Fitting an antibody to an acidic face of a bacterial dehydratase

A protein surface rich in carboxylates is a demanding partner, because charged groups that lose their water on burial need polar partners in return. The target here, a bacterial dehydratase, presents such a site: a largely helical patch where aspartates and glutamates mingle with aliphatic side chains and a pair of arginines. The binder is an antibody Fv. All structures and changes in binding described here come from computation, not from measurement.

Target sequence: MTPRGIEVVEIGQTATYARTVTEADVDLFAELSGDDHPQHVDEAYSRGTRFGERIAHGALLVAYMSASSTRWVQRWLTGRTSQSTVSYGYDRVRFIRPVRFGDTVEVTHAVDEIDAGADRFVAAVTVTNQDGIVVAAARHVMKFV

Starting design: VH: QVQLQESGPGLVAPSQSLSITCTVSGFSLILHRVNWVRQPPGKGLEWLGMIKLLGNTNYNSALKSRLSISKDNSKSQVFLKMNSLHTDDTARYYCARWSSKSDHYWGQGTTLTVSS VL: DIVLTQSPASLSASVGETVTITCRASGNIYGALAWYQQKQGKSPQLLVYSASKLADGVPSRFSGSGSGTQYSLKINSLQPEDFGSYYCQHYSYYSATFGGGTKLEIK

Modelled complex:
């Protein structure tokens, strides 16, 4: 018998996604999203702030969290169930430290809770920089449909 | 080497439309914005508008109703179109790539004369 | 929209003199100001960026200064090749603008 999709999910199942953030990435995201706040797009304005330079959008990091969940699905679900998952949302999203051009971020998407009765599970999602410092975190709720 | 080169019709009648092409080399239009500037004979520089990485544009507010900037990334070309030409639109037209720092590149410009 | 008011519109000076050109912005531009030199029949050439930083190859007799809304370009010990037109520029993600220009002529 083919197991239910939720029965394939185990605590600690992990996938990662890494990206070196560039000026072009931030410019593209500003244009795509419409979030052109001068802290992200204006070099001169940013020199006058406590950050001292342009920084990446917090929302860009959430997009990378979404990319990590795709890698998680590919690693742990593809070929193991015919059921699909949808993102039910991200809880307690926190932006802890700024991300600057040239920083390499790694997103770790790890199963932390399972509610088999609801066909749901939760991943702890952490974003770390090249020095191993946490720059963002969230809890990603996924559901089988 | 980064290069920009403008080409246009040279002479156009009043009330007609202008189309000028900026051909770029040495950089990708998906990574850099391109600006348009004009300079009437004996006068100063006037910014016309820019096209950004994904094709969104910003225009000089005084000219916005007559301007259209577009690009073809695969051909490395940026296009300036201006409608309802008047003799006051006679100028040298430049395309340029700028940065917040020292990377500033200009084309040689092309002269447009609007005359009957 | 930021407006740049450049003065003087024209200036006569002799070789060896020191001249100053000013550029006033209608609002704070946080040092995002460039200076260009333009010779007759040529494209503008960058002299100064970020208000005070010299572009590569620009002689040290050129200097830029200023902050907020007030900026200036100073040319010490004018040389024959310094005569031409000068423009200030503000450029951002949103738009660009130029000062009205200064024609620097030999006396």
């Amino acid at each position: 018998m083919t197991p239910r999709g939720i029965e394939v999910v185990e605590i600690g199942q992990t996938a990662t996604y890494a990206r070196t953030v560039t000026e072009a990435d931030v410019d593209l995201f500003a244009e795509l999203s419409g979030d052109d706040h001068p802290q992200h797009v204006d070099e001169a304005y940013s020199r006058g702030t406590r950050f001292g330079e342009r920084i990446a959008h917090g929302a860009l990091l959430v997009a990378y969290m979404s990319a990590s969940s795709t890698r998680w699905v590919q690693r742990w679900l593809t070929g193991r169930t015919s059921q699909s998952t949808v993102s039910y949302g991200y809880d307690r999203v926190r932006f802890i430290r700024p991300v600057r051009f040239g920083d390499t971020v790694e997103v770790t998407h790890a199963v932390d809770e399972i509610d088999a009765g609801a066909d749901r599970f939760v991943a702890a999602v952490t974003v770390t920089n090249q020095d191993g410092i946490v720059v963002a975190a969230a809890r990603h709720v996924m559901k089988f449909v | 080497q980064v290069q920009l080169q403008e080409s246009g019709p040279g002479l156009v009648a009043p009330s007609q439309s202008l189309s000028i092409t900026c051909t770029v080399s040495g950089f990708s239009l998906i990574l850099h914005r391109v600006n348009w500037v004009r300079q009437p004979p004996g006068k100063g520089l006037e910014w016309l508008g820019m096209i950004k990485l994904l094709g969104n544009t910003n225009y000089n507010s005084a000219l916005k109703s007559r301007l259209s900037i577009s690009k073809d990334n695969s051909k490395s070309q940026v296009f300036l179109k201006m409608n309802s030409l008047h003799t006051d639109d006679t100028a040298r037209y430049y395309c340029a790539r700028w940065s917040s720092k020292s990377d500033h590149y200009w084309g040689q410009g092309t002269t447009l004369t609007v005359s009957s | 929209d930021i407006v740049l008011t450049q003065s003087p519109a024209s200036l006569s000076a002799s070789v060896g003199e020191t001249v100053t050109i000013t550029c006033r912005a209608s609002g704070n531009i946080y040092g995002a100001l460039a200076w260009y030199q333009q010779k007759q029949g040529k494209s503008p050439q960058l002299l100064v960026y970020s208000a005070s930083k010299l572009a590569d190859g620009v002689p040290s007799r050129f200097s830029g200064s200023g902050s907020g809304t007030q900026y200036s370009l100073k040319i010490n010990s004018l040389q024959p090749e310094d005569f031409g037109s000068y423009y200030c520029q503000h450029y951002s993600y949103y738009s660009a603008t130029f000062g009205g220009g200064t024609k620097l002529e030999i006396k």

Antibody residues are marked HC (heavy chain) or LC (light chain) and numbered sequentially along each chain, while unmarked residues belong to the target. At the start, the loop from HC Leu53 to HC Asn56 offers backbone hydrogen bonds to Glu31 and lays its leucines over Leu28 and Leu32. LC Tyr30 rests on Ala44 and Tyr45, and LC Tyr93 and LC Tyr94 meet Asp36.

The first variant combines HC Leu54Lys, LC Ala32Pro and LC Tyr93Leu, and is predicted to bind worse than the start. Beforehand, HC Leu54 covers Leu28, Glu31 and Leu32, LC Ala32 grazes Ala44, and LC Tyr93 lies against Asp36 and Val41. The variant cannot be placed reliably, so its contacts are unknown. A charge beside the target's leucines is one possible cost, and the starting design stays.

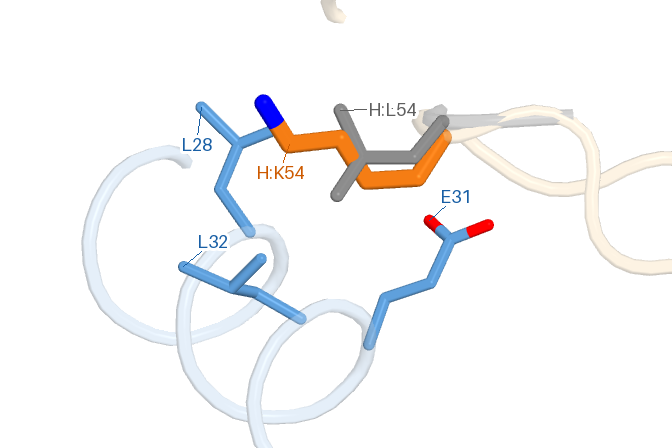
HC Leu54Lys, overlaid on the earlier pose beside Leu28, Glu31 and Leu32, with the old side chain gray, the new one orange and target residues blue. Here and below, any dashes link polar atoms that lie close in one sampled model; the description keeps to bonds found in a majority of the models.

With HC Lys52His and LC Ala32Val, the antibody is predicted to bind far better. HC position 52 only brushes Glu31 with either side chain, but LC Val32 fits against Glu43, Ala44 and Arg47, where alanine hardly reached the target. Elsewhere, HC Arg33 gains a salt bridge to Asp27, and LC Tyr30 trades Tyr45 for Arg47. Valine plausibly fills a small gap, though neither swap is tested alone. Both are carried forward.

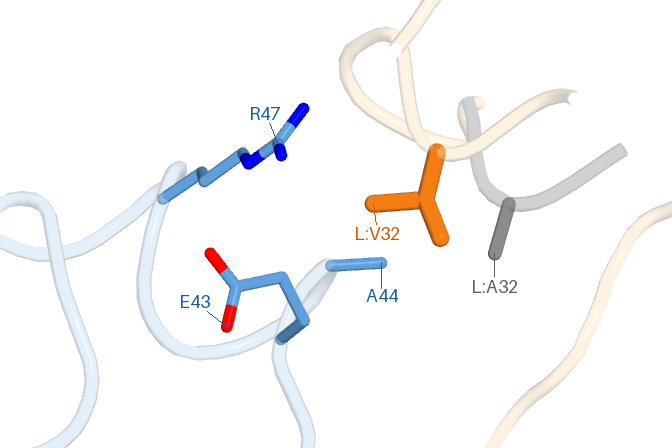
LC Ala32Val beside target residues Glu43, Ala44 and Arg47.

Adding HC Leu54Thr and LC Tyr94Met gives a variant predicted to bind worse than this new best design so far. Threonine hydrogen-bonds to Glu31 but gives up Leu28 and Leu32, while methionine loses the tyrosine's bond to the Asp36 backbone and finds no lasting partner. HC Arg33 gains a salt bridge to Glu31, yet HC Gly55 and HC Asn56 lose their backbone bonds to it. The new polar contacts apparently fail to repay these losses, and both swaps are dropped.

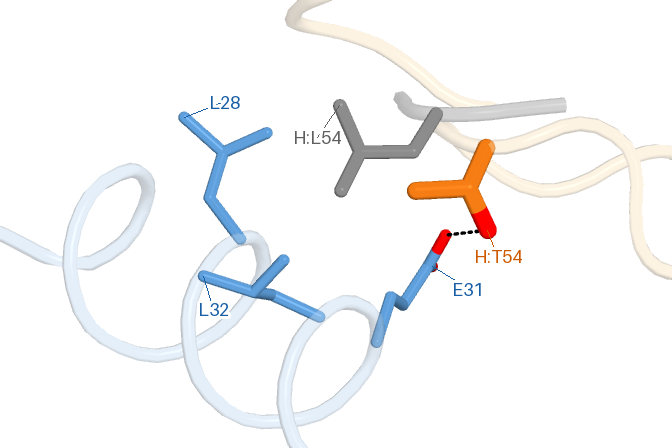
HC Leu54Thr with Leu28, Glu31 and Leu32 of the target.

The pair LC Tyr30His and LC Tyr93Arg is predicted to bind worse and is set aside. Histidine preserves the tyrosine's contacts with Ala44, Arg47 and Gly48. Arginine keeps Val41 and forms a salt bridge to Asp27, but leaves Asp36. The contacts give no clear explanation, although a salt bridge can cost as much in lost hydration as it returns.

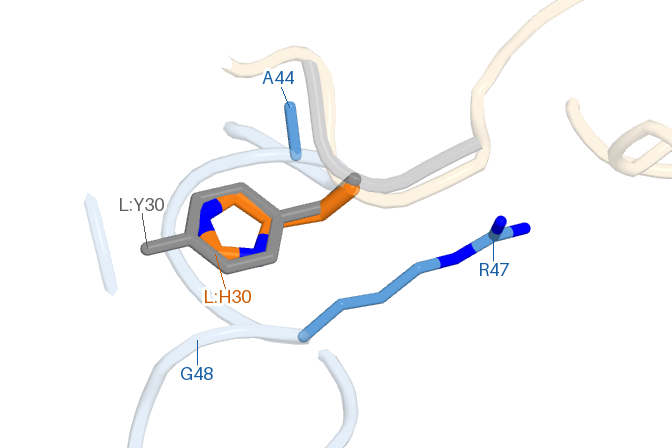
LC Tyr30His beside target residues Ala44, Arg47 and Gly48.

A variant carrying HC Arg33His and LC Tyr93Val is also predicted to bind worse. Histidine still touches Asp27, but a hydrogen bond replaces the salt bridge. The smaller valine holds Val41 and no longer reaches Asp36. Either loss could matter, and neither swap is kept.

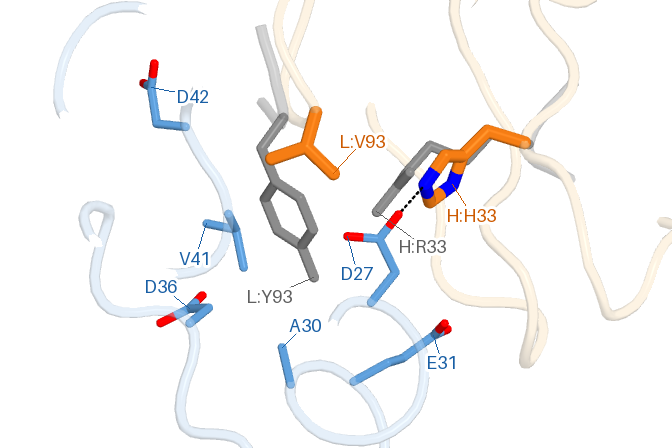
LC Tyr93Val and HC Arg33His among target residues including Asp27, Asp36 and Val41.

When the same positions take HC Arg33Asp and LC Tyr93Arg, the design is predicted to bind worse. The aspartate makes no stable contact, as might be expected of a carboxylate near Asp27. LC Arg93 takes over the salt bridge to Asp27 but abandons Asp36 and Val41, although LC Tyr94 picks up the latter. Supplying the positive charge from the other chain seems a poor substitute, and the best design so far stands.

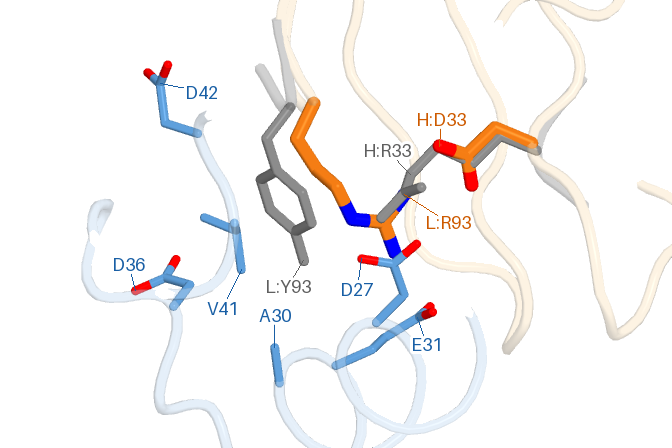
LC Tyr93Arg and HC Arg33Asp near Asp27, Asp36 and Val41 of the target.

Next come HC Asn56Thr and LC Tyr30Asn, and this variant is predicted to bind better. Threonine retains the packing and backbone bond to Glu31 and adds a hydrogen bond from its hydroxyl. LC Asn30 gives up Gly48 but stays against Ala44 and Arg47, and its amide bonds to the Ala44 backbone. LC Tyr93 slips off Asp36. Short polar side chains that add hydrogen bonds while keeping most of the packing probably explain the gain. Both swaps join the best design so far.

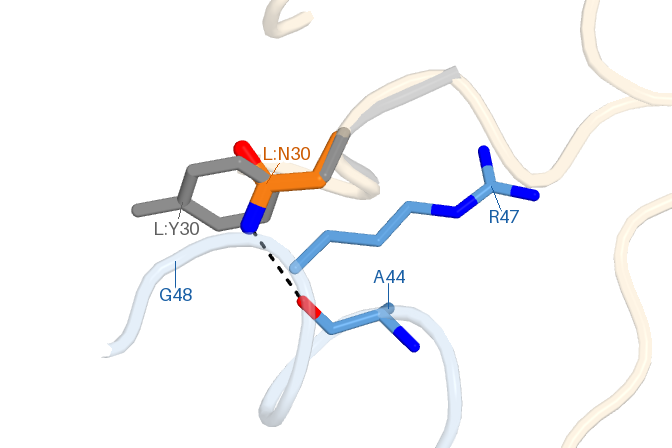
LC Tyr30Asn with target residues Ala44, Arg47 and Gly48.

Introducing LC Val32Arg and LC Ser50Leu yields a variant predicted to bind far worse. The swaps remove the valine seated against Glu43, Ala44 and Arg47, along with the serine hydroxyl that bonds to Arg47. No trustworthy arrangement of the complex emerges, so crowding and repulsion from Arg47 remain conjectures. Valine and serine stay.

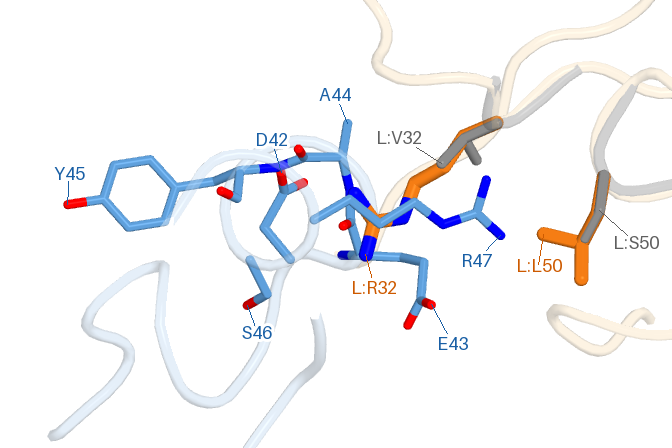
LC Val32Arg and LC Ser50Leu, overlaid on the earlier pose along the target segment from Asp42 to Arg47.

The variant with HC Leu54Trp and LC Tyr94Phe is predicted to bind worse and is discarded. Tryptophan touches the same residues as leucine, though HC His52 loses the contact it now has with Glu31. Phenylalanine lies on Asp36 and Val41 but lacks the hydroxyl that bonded to Asp36. That lost bond or the bulk of the indole may be responsible.

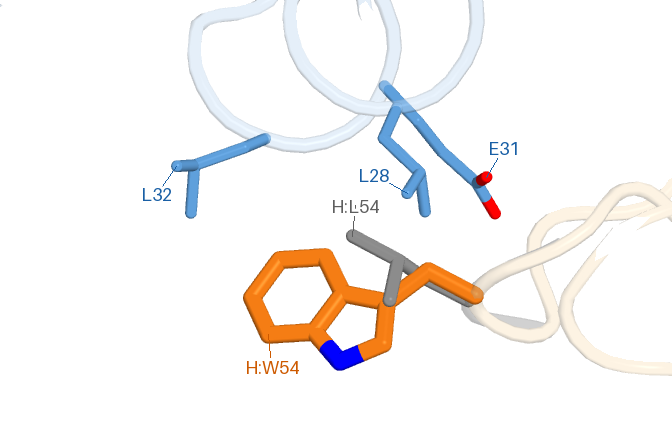
HC Leu54Trp beside target residues Leu28, Glu31 and Leu32.

With HC Leu54Val and LC Ser92Asp, the antibody is predicted to bind far worse, and neither swap survives. Valine is shorter than the leucine that spans Leu28 and Leu32, and aspartate puts a negative charge where serine skims Asp42. Both are plausible liabilities, but the modelled complex is too uncertain to show new contacts.

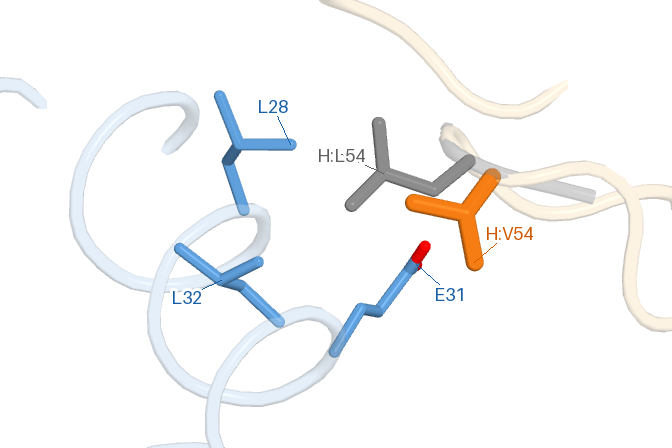
HC Leu54Val with Leu28, Glu31 and Leu32 of the target.

HC Leu54Ile together with LC Val32Gln is likewise predicted to bind far worse. Isoleucine keeps a hydrocarbon side chain for Leu28 and Leu32 but branches closer to the backbone. Glutamine is longer and more polar than the valine beside Ala44. A mismatch of shape is possible at either place, though there is no dependable structure to check. The best design so far is unchanged.

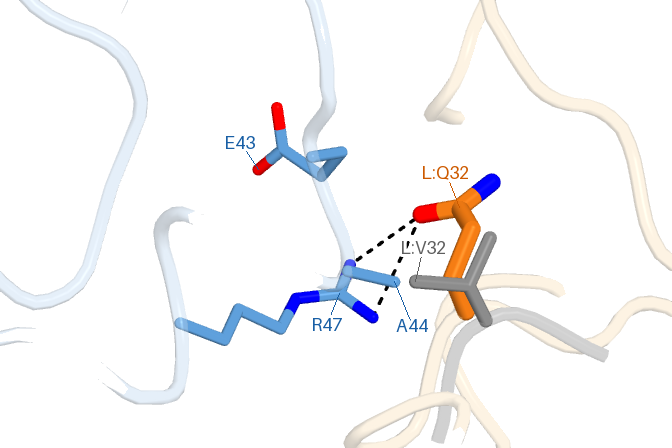
LC Val32Gln near target residues Glu43, Ala44 and Arg47.

A variant bearing LC Asn30Asp and LC Tyr93Trp is predicted to bind worse. Aspartate stays against Ala44 and Arg47, but the hydrogen bond to the Ala44 backbone gives way to one with the Gly48 backbone. Tryptophan extends the tyrosine's contact with Val41 to Asp27 and Ala30. Bringing another carboxylate to an acidic site may outweigh the broader packing. The pair is not retained.

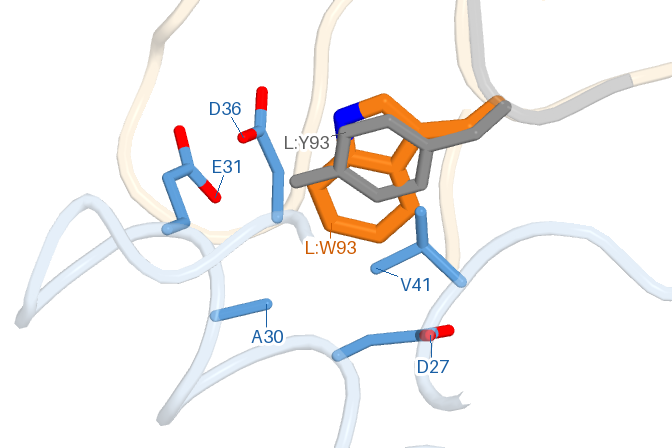
LC Tyr93Trp among target residues Asp27, Ala30, Glu31, Asp36 and Val41.

Combining HC Leu53Lys with LC Val32Asp gives a design predicted to bind far worse, and both swaps are dropped. HC Leu53 had rested on Ala24 and Leu28, and LC Val32 on Glu43, Ala44 and Arg47. Each swap puts a charge in place of a packed hydrocarbon, which is probably costly, although the variant's position on the target is unresolved.

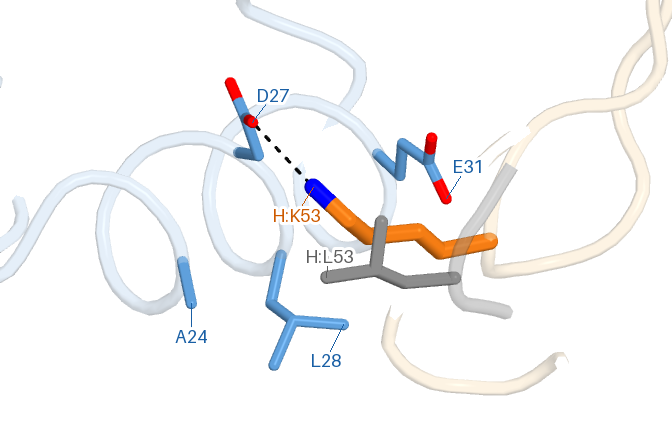
HC Leu53Lys beside Ala24, Asp27, Leu28 and Glu31 of the target.

The variant with HC Leu31Lys, HC His52Lys and LC Tyr93Trp is predicted to bind better, and all three swaps are kept. HC Lys31, like the leucine, only grazes Ala24, and the restored HC Lys52 touches Glu31 more lightly than histidine did. Tryptophan spreads from Val41 across Asp27, Ala30, Glu31 and Asp36. Meanwhile, LC Tyr94 loses its bond to Asp36 and meets Asp42, and HC Arg33 comes near the like charge of Arg54. Broad indole packing and general attraction between the lysines and the acidic surface may both contribute. Since the same tryptophan also appears in a losing variant, its accompanying swaps seem to matter.

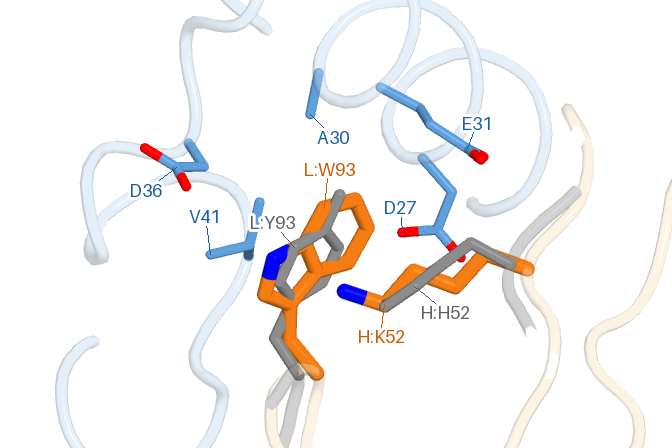
LC Tyr93Trp and HC His52Lys with target residues Asp27, Ala30, Glu31, Asp36 and Val41.

This variant is the best overall, with a confidently modelled interface, and is predicted to bind far better than the start. Its net swaps are HC Leu31Lys, HC Asn56Thr, LC Tyr30Asn, LC Ala32Val and LC Tyr93Trp.

Final design: VH: QVQLQESGPGLVAPSQSLSITCTVSGFSLIKHRVNWVRQPPGKGLEWLGMIKLLGTTNYNSALKSRLSISKDNSKSQVFLKMNSLHTDDTARYYCARWSSKSDHYWGQGTTLTVSS VL: DIVLTQSPASLSASVGETVTITCRASGNINGVLAWYQQKQGKSPQLLVYSASKLADGVPSRFSGSGSGTQYSLKINSLQPEDFGSYYCQHYSWYSATFGGGTKLEIK

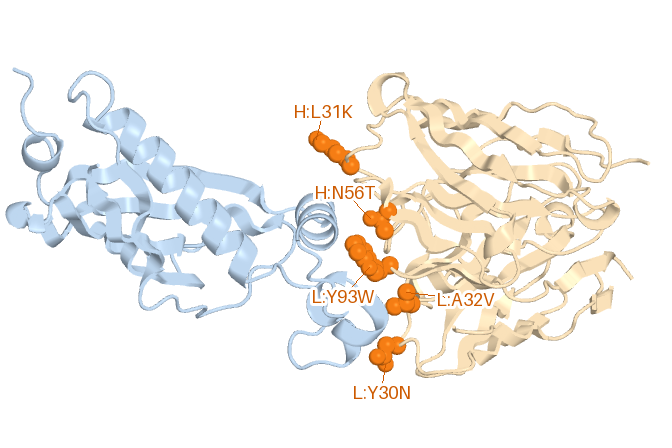
The final complex, with the target pale blue, the antibody pale orange and side chains that differ from the start as orange spheres.

On the heavy chain, the predictions favor leucines at HC 53 and HC 54 over the patch around Leu28, backbone hydrogen bonds and a small hydroxyl side chain at HC 56 for Glu31, and arginine at HC 33 for Asp27. On the light chain, they favor a compact valine at LC 32, a neutral amide at LC 30 for the Ala44 backbone, serine at LC 50 for Arg47, and aromatics at LC 93 and LC 94, with tryptophan covering the surface from Asp27 to Val41.

They disfavor replacing HC Leu54, even with similar side chains, putting charged or long polar residues at LC 32, charging the heavy-chain leucine positions, and adding aspartates near this acidic face. Because every swap comes in company, these preferences are inferred from combinations and are not established for any single residue.